Side-chain choices in a minibinder against a phosphatidylethanolamine-binding protein

A site built largely from loops poses a mixed chemical problem. Proline rings and aromatic side chains offer nonpolar surface, but they lie among charged groups and exposed backbone that need polar partners if they give up their water. The phosphatidylethanolamine-binding protein from Streptosporangiales presents such a site, and variants of a 70-residue minibinder are ranked against it here. Every structure and outcome described is a computational prediction, and none is a laboratory measurement.

The target sequence is: MTTQMELRSAAFDDHTLIPREYSHQAGDVSPPLEWSGVPDEAAELVLVCEDPDAPTGTFTHWLLAGIPPETEGVGPGEQPAEAVAGRNDYGSAGYGGPHPPAGDEPHRYFFRLLALSEPSDLAPGFSAADLDEAVEEKVMATGTLVGTYGR

The starting design is: SIKEIIKKLIEIALEKHPEKKENLEYFLKNAKEEYEKLKKKGASEEELKKFLEGFVKYIIIMIEEGEIPG

Folding the sequences together gives this model.
Amino acid sequence: MTTQMELRSAAFDDHTLIPREYSHQAGDVSPPLEWSGVPDEAAELVLVCEDPDAPTGTFTHWLLAGIPPETEGVGPGEQPAEAVAGRNDYGSAGYGGPHPPAGDEPHRYFFRLLALSEPSDLAPGFSAADLDEAVEEKVMATGTLVGTYGR
Amino acid sequence: SIKEIIKKLIEIALEKHPEKKENLEYFLKNAKEEYEKLKKKGASEEELKKFLEGFVKYIIIMIEEGEIPG
């Protein structure tokens, strides 16, 4: 049974455009995020960003694990000191911003927060596959925010 | 063939943007894995062709801009 958390951004509303300053071209600064509804029993938070609209499969933009469960958000470009960044599909650790092909309809960028009942124990540089395996049967709550971006 | 075109485009991308070699190779690895997953799931010839056409589009953008779309 999975409960729902709220995930929001001060920079854009759900299903609206992500400001250019959080794009890949602008320098891969992550957008500000805030959340609520984390279950009291949560041991860890995990934050991911994915684009499912790419023709070559889901493109992973952000993998962030080890977030303390009492955390209520992150500011622009902020990574909590305790957090561990995974490898995004640009090949770098941390956040890589949107860079959809020019002329495409805007792509959707899904930000997802996961609350885990047990620690993931993920190491720096973990892959999306490592994450999927580590969180299996541990996710007790989720929250989703969708931004769009086109150029 | 489209696969031969892809191979040549990859060579052009690496020659033109040598500083992006690691990023491009990582993208290629992920795309190859996804293609194989589609084949294992029984994807049609049309679905596989669309995948390869999307891949060609992305490599061409990489050549033109020096950045992999994301």

At the start, the binder's second helix lays Y26 against target R87, D89 and G91, while its N23 hydrogen-bonds to the backbone of target Y90 and its N30 to target D89. On the third helix, binder F51 and F55 cover target T56, Y58 spans target P55 and P101, and K57 and E65 form salt bridges with target D104 and R151, respectively. In the binder's terminal loop, P69 rests on target P101, and the backbone of G70 hydrogen-bonds to target H99 and Y109. Each trial modifies the best design so far, and its edits are carried forward only if it scores above that design.

Trial 1 makes the edit I61D in the binder's third helix and scores far below the starting design. The isoleucine lies against target P101, and the aspartate keeps that contact while adding a salt bridge to target R151. The likely cost is placing a carboxylate, which is expensive to strip of water, against a nonpolar ring. The new ion pair apparently cannot repay it.

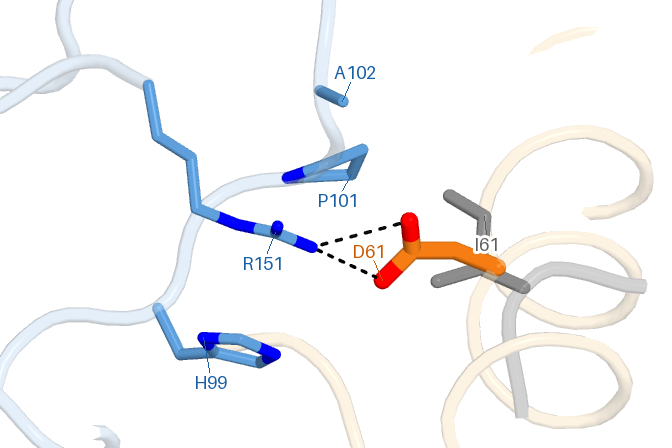
Binder edit I61D near target H99, P101 and R151, with the old side chain in gray, the new one in orange and target residues in blue. Each close-up shows one of several predicted models, with close polar atoms joined by dashes; the text goes by what most predictions agree on, which may be fewer bonds.

Trial 2 combines Y58I, P69S and G70Y, and the modelled interaction gets much weaker. The original residues cover target P55 and P101 and supply the terminal backbone hydrogen bonds, whereas the variant cannot be placed reliably on the target. Changing both proline and glycine may reshape the binder's loop, but the three edits cannot be judged separately.

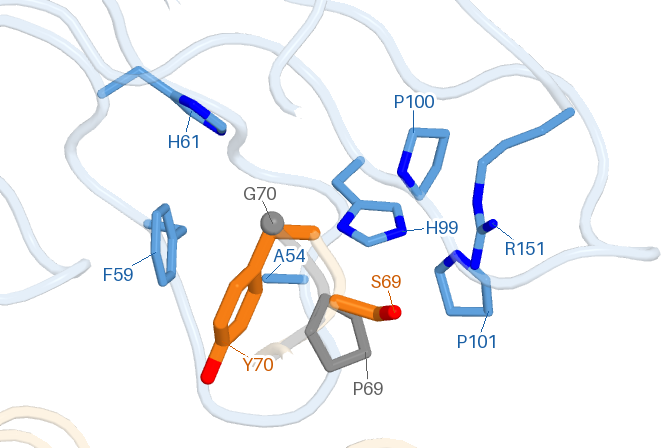
Binder edits G70Y and P69S, with target F59, H61, H99, P100 and P101.

With F55L, in the third helix, trial 3 scores above the starting design. Leucine sits against target T56 just as phenylalanine does, while elsewhere binder N23 loses its hydrogen bond to target Y90. The contacts do not explain the gain, although a smaller nonpolar side chain may fit more easily beside the threonine. F55L is carried forward.

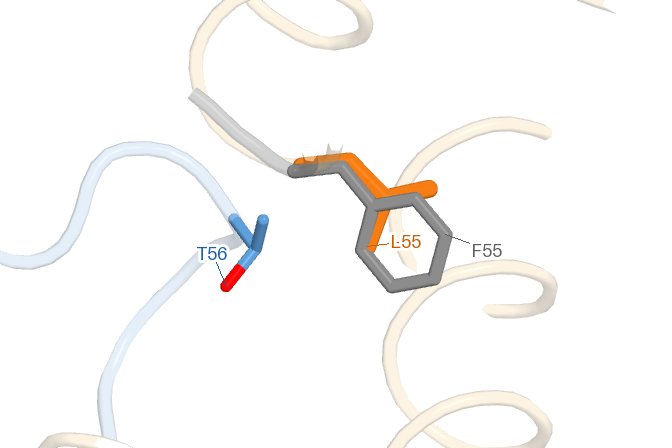
Binder edit F55L beside target T56.

Trial 4 introduces N23H in the second helix and falls far below the best design so far. Both asparagine and histidine only graze target Y90 here, and the one contact lost is between binder Y58 and target A54. So small a change leaves the size of the drop unexplained. The ring may be harder to accommodate than the compact amide.

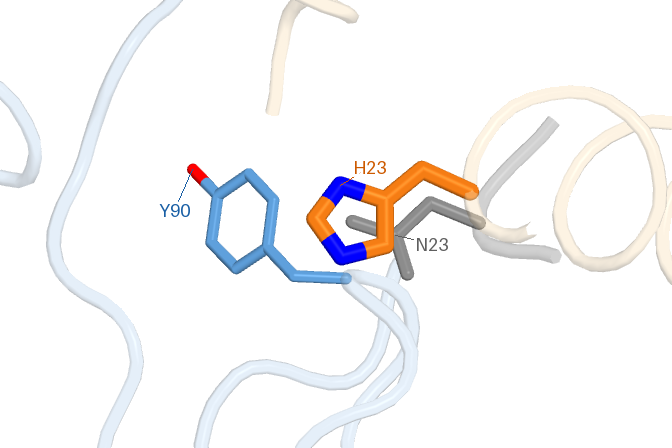
Binder edit N23H beside target Y90.

In trial 5, Y26K weakens the modelled interaction. The tyrosine spreads across target R87, D89 and G91, but lysine only brushes R87, whose positive charge it shares. Binder N30 loses its bond to target D89, and binder F51 and L55 leave target T56. Binder F27 now meets target P55 and T56, and binder N23 regains its backbone partner, without making up the loss. The broad ring probably helps set how both helices sit.

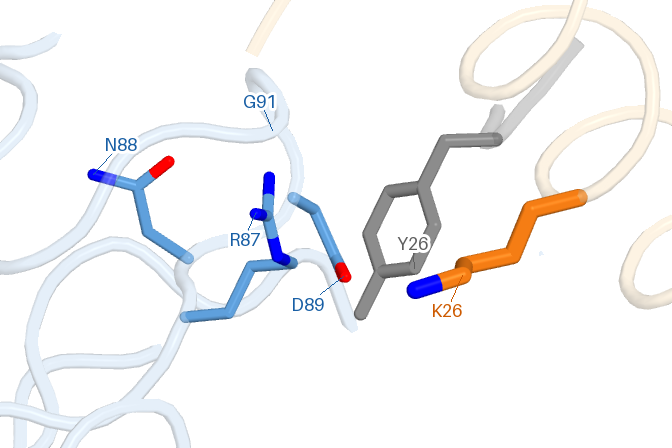
Binder edit Y26K, with target R87, N88, D89 and G91.

Trial 6 shortens a third-helix acid with E65D and scores below the best design so far. Aspartate retains both the hydrogen bond to target H99 and the salt bridge to target R151, and contacts even appear elsewhere, including binder F27 on target F59. The contacts therefore do not account for the result. The longer glutamate may simply reach the same partners with better geometry.

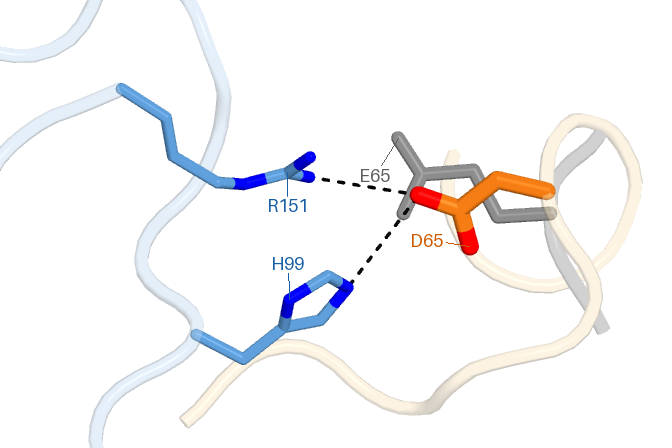
Binder edit E65D, with target H99 and R151.

The edit in trial 7 is N30D, and the modelled interaction becomes far weaker. On the second helix, the asparagine amide can donate a hydrogen bond to target D89. Aspartate has almost the same shape but no donor, and it brings a negative charge close to another. Repulsion is the natural inference. Binder Y26 also slips off target G91, and the return of the bond from binder N23 to target Y90 does not compensate.

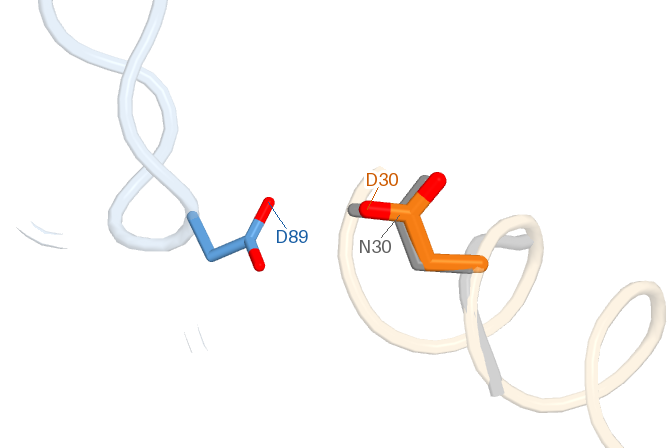
Binder edit N30D beside target D89.

Trial 8 makes N23R, Y26K and P69Y together and scores far below the best design so far. The replaced residues touch target Y90 lightly, the patch around target R87, and target P101, respectively. No dependable binding arrangement emerges for the variant. Y26K is already unfavorable alone, but its share in this larger loss is unknown.

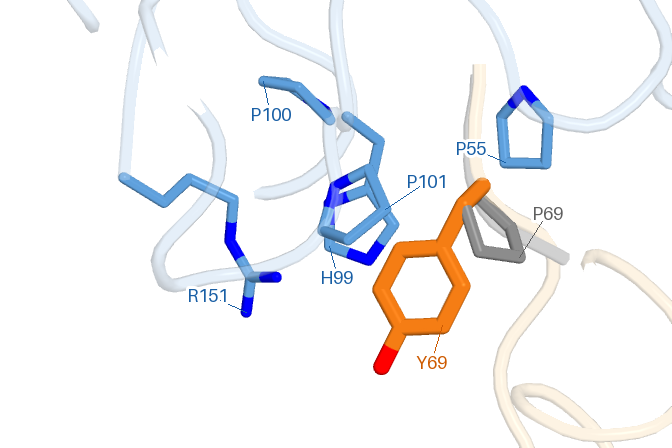
Binder edit P69Y, with target P55, H99, P100, P101 and R151.

Trial 9 makes P69Y alone, and the modelled interaction again gets much weaker. Where proline rests against target P101, the tyrosine variant yields no trustworthy complex. This edit is thus enough to cause a large loss, though its companions in trial 8 need not be harmless. Tyrosine adds bulk and removes proline's backbone restraint, either of which could disturb the neighboring hydrogen bonds of binder G70.

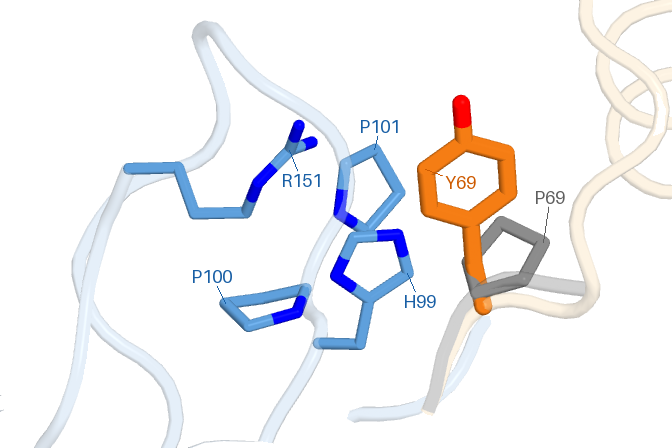
Binder edit P69Y, with target H99, P100, P101 and R151.

With L55Q, trial 10 scores below the best design so far. Glutamine makes only glancing contact with target T56, which leucine covers, and binder Y58 loses target A54. Taken with trial 3, this suggests that the position suits a nonpolar side chain of moderate size better than either an aromatic ring or a polar amide.

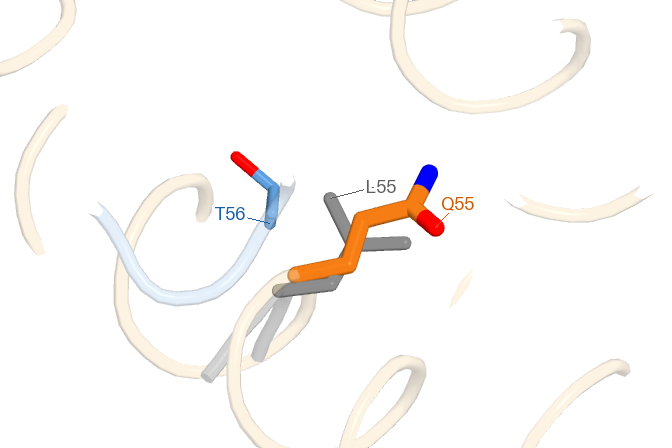
Binder edit L55Q beside target T56.

Trial 11 places P69I in the terminal loop, and the modelled interaction gets weaker. Isoleucine touches target P100 as well as P101, and binder F27 and I68 both gain contact with target F59, so lost packing is not the explanation. The penalty is milder than with tyrosine. A compact aliphatic group seems to be tolerated, while proline probably contributes a backbone shape that neither substitute holds as well.

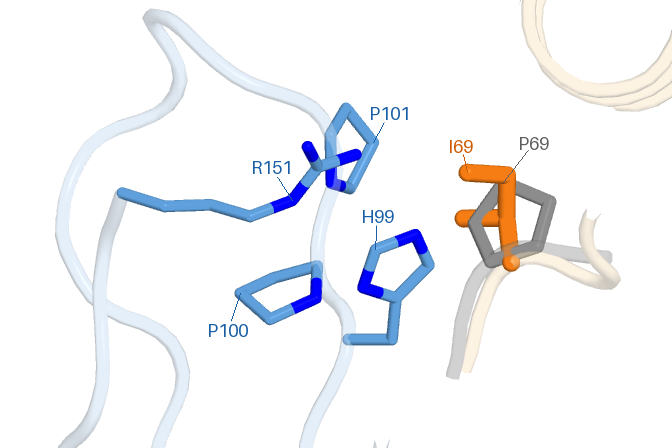
Binder edit P69I, with target H99, P100, P101 and R151.

Trial 12 places Y58V in the third helix, and the modelled interaction gets stronger. Tyrosine reaches target A54, P55 and P101, whereas valine touches only P55. Around it, binder K57 gains target P55, binder F27 meets target F59, and binder N23 bonds to the backbone of target Y90. Binder Y26 loses target D89, and binder E34 leaves target G57. Removing the large ring plausibly lets the helices settle more favorably. Y58V joins F55L in the best design so far.

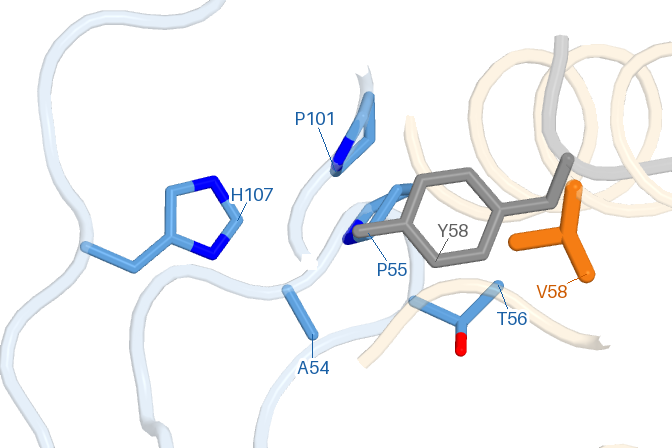
Binder edit Y58V, with target A54, P55, T56 and P101.

Trial 13 combines G54N, M62F and E67R and scores above the best design so far. In the third helix, glycine scarcely reaches target P55 and T56, but asparagine lies against P55 and hydrogen-bonds to its backbone. Neither residue at binder position 62 makes a lasting target contact. In the loop, arginine gives up glutamate's hydrogen bond to target H24 and lays its long side chain along target H24, Q25 and H99. Binder I68 also gains target Y90, while binder K57 leaves target P55. The new contacts offer plausible reasons, but no edit is isolated, and all three are carried forward.

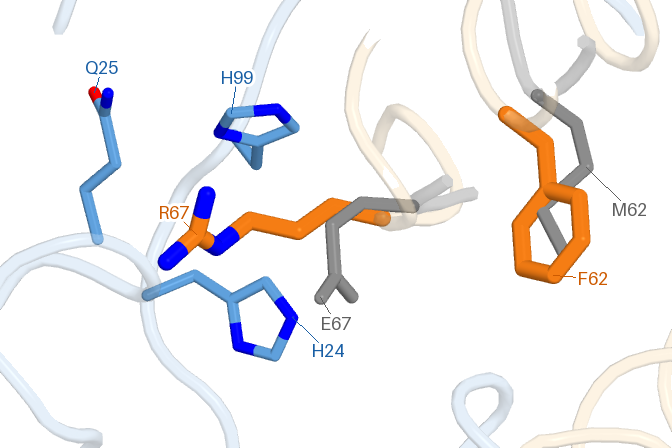
Binder edits E67R and M62F, with target H24, Q25 and H99.

In trial 14, the loop edit I68F makes the modelled interaction weaker. Isoleucine touches both target F59 and Y90, and phenylalanine keeps only Y90. Binder F27 also loses target F59, and binder N23 loses its bond to the target backbone. A rigid, flat ring seems to fit this aromatic patch less well than a branched side chain does.

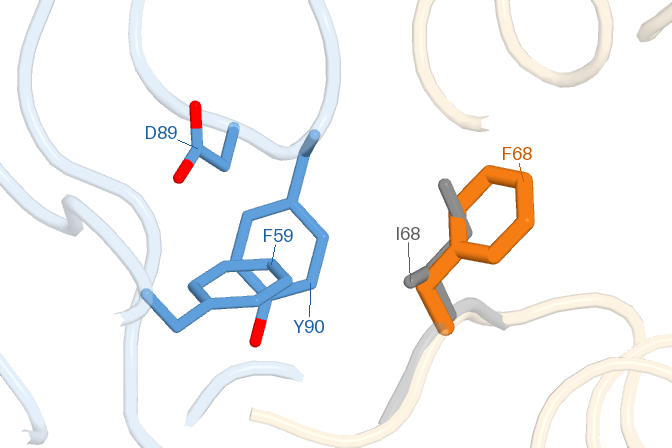
Binder edit I68F, with target F59, D89 and Y90.

Trial 15, comprising N54H, V58A and P69R, scores far below the best design so far. The edits replace residues that engage target P55 and P101, and the resulting complex is too uncertain for new contacts to be read. Loss of the proline is a reasonable suspect given trials 9 and 11, but the two helix edits may contribute.

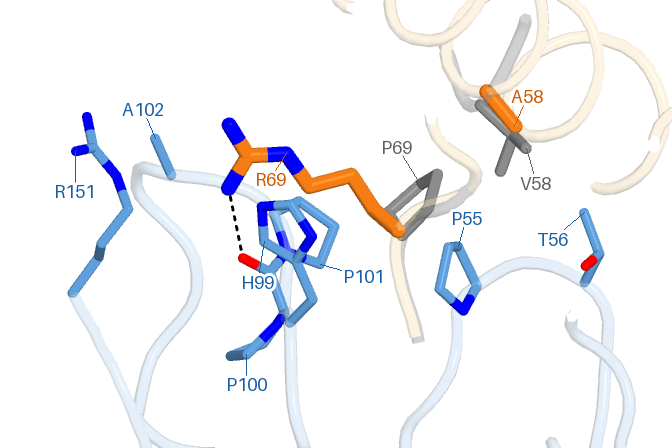
Binder edits P69R and V58A, with target P55, T56, H99, P100 and P101.

With F27W, N54I and I68M, trial 16 gives a much weaker modelled interaction. Tryptophan lies on target T56 instead of F59. Isoleucine stays against target P55 but has no side-chain donor for its backbone, and methionine only skims target F59, Y90 and H99. Binder L55 loses target T56, and binder K57 loses both target P101 and its salt bridge to target D104. The tryptophan may be displacing the third helix, although the combination prevents assigning the loss to it.

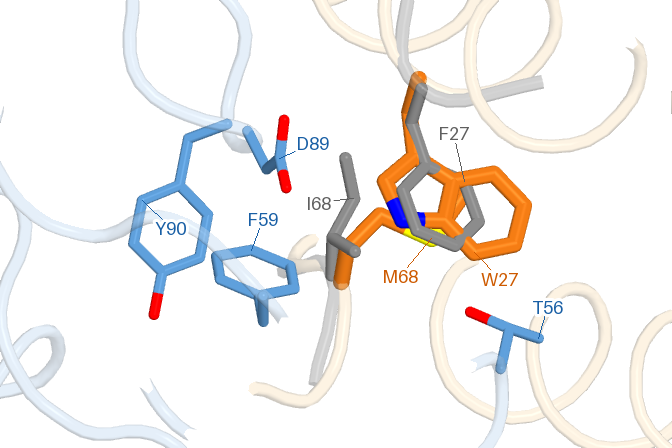
Binder edits I68M and F27W, with target T56, F59, D89 and Y90.

Trial 17 brings together Y26L, E65W and G70T and scores far below the best design so far. It removes the ring lying on target R87 and G91 and the acid paired with target H99 and R151, and it adds a branched side chain where the binder's backbone meets the target's. Each change could plausibly hurt, but the prediction settles on no reliable placement that would distinguish them.

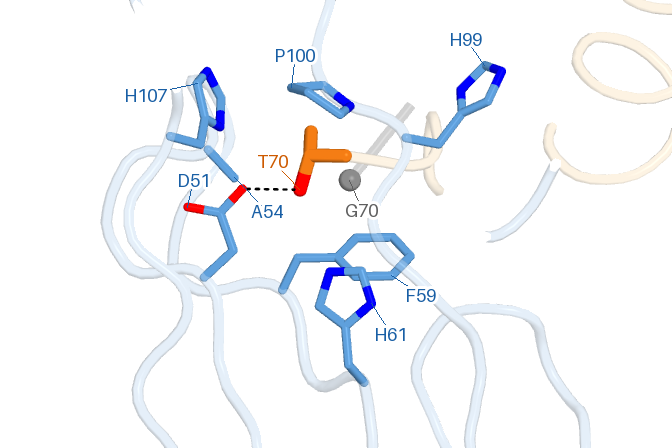
Binder edit G70T, with target D51, F59, H61, H99 and P100.

The best design overall is that of trial 13, which carries G54N, F55L, Y58V, M62F and E67R. It scores far above the starting design, and its interface is predicted with confidence.

Its sequence is: SIKEIIKKLIEIALEKHPEKKENLEYFLKNAKEEYEKLKKKGASEEELKKFLENLVKVIIIFIEEGRIPG

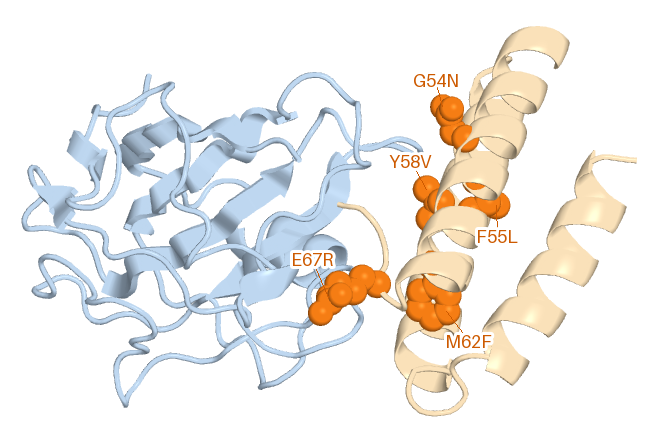
The whole final complex, with the target in pale blue, the binder in pale orange and the side chains that differ from the start as orange spheres.

The predictions favor a binder that meets target P55, T56 and P101 with modest nonpolar side chains: leucine at binder position 55, valine at 58 and isoleucine at 61, alongside the unvaried F51. They also favor a broad tyrosine at 26 over target R87 and G91, and a branched isoleucine at 68 against target F59 and Y90, with binder F27 sharing F59. Among the binder's polar positions, asparagine is preferred at 23, where it bonds to target Y90 and S92 in the final model, and at 30, facing target D89. Glutamate is preferred at 65 for target H99 and R151, while the unvaried binder K57 pairs with target D104. Binder N54 and R67 add contacts but are supported only as a group with F62. The terminal loop scores best with proline at 69 followed by glycine, whose backbone bonds to target H99 and Y109, although that glycine is never varied alone.

The same predictions argue against an acid at binder position 30 or 61, histidine at 23, lysine at 26, a shorter acid at 65, a polar residue at 55, aromatic bulk at 55, 58 or 68, and replacing the proline at 69. On this site, they appear to reward matched size, charge and backbone shape more than additional contacts.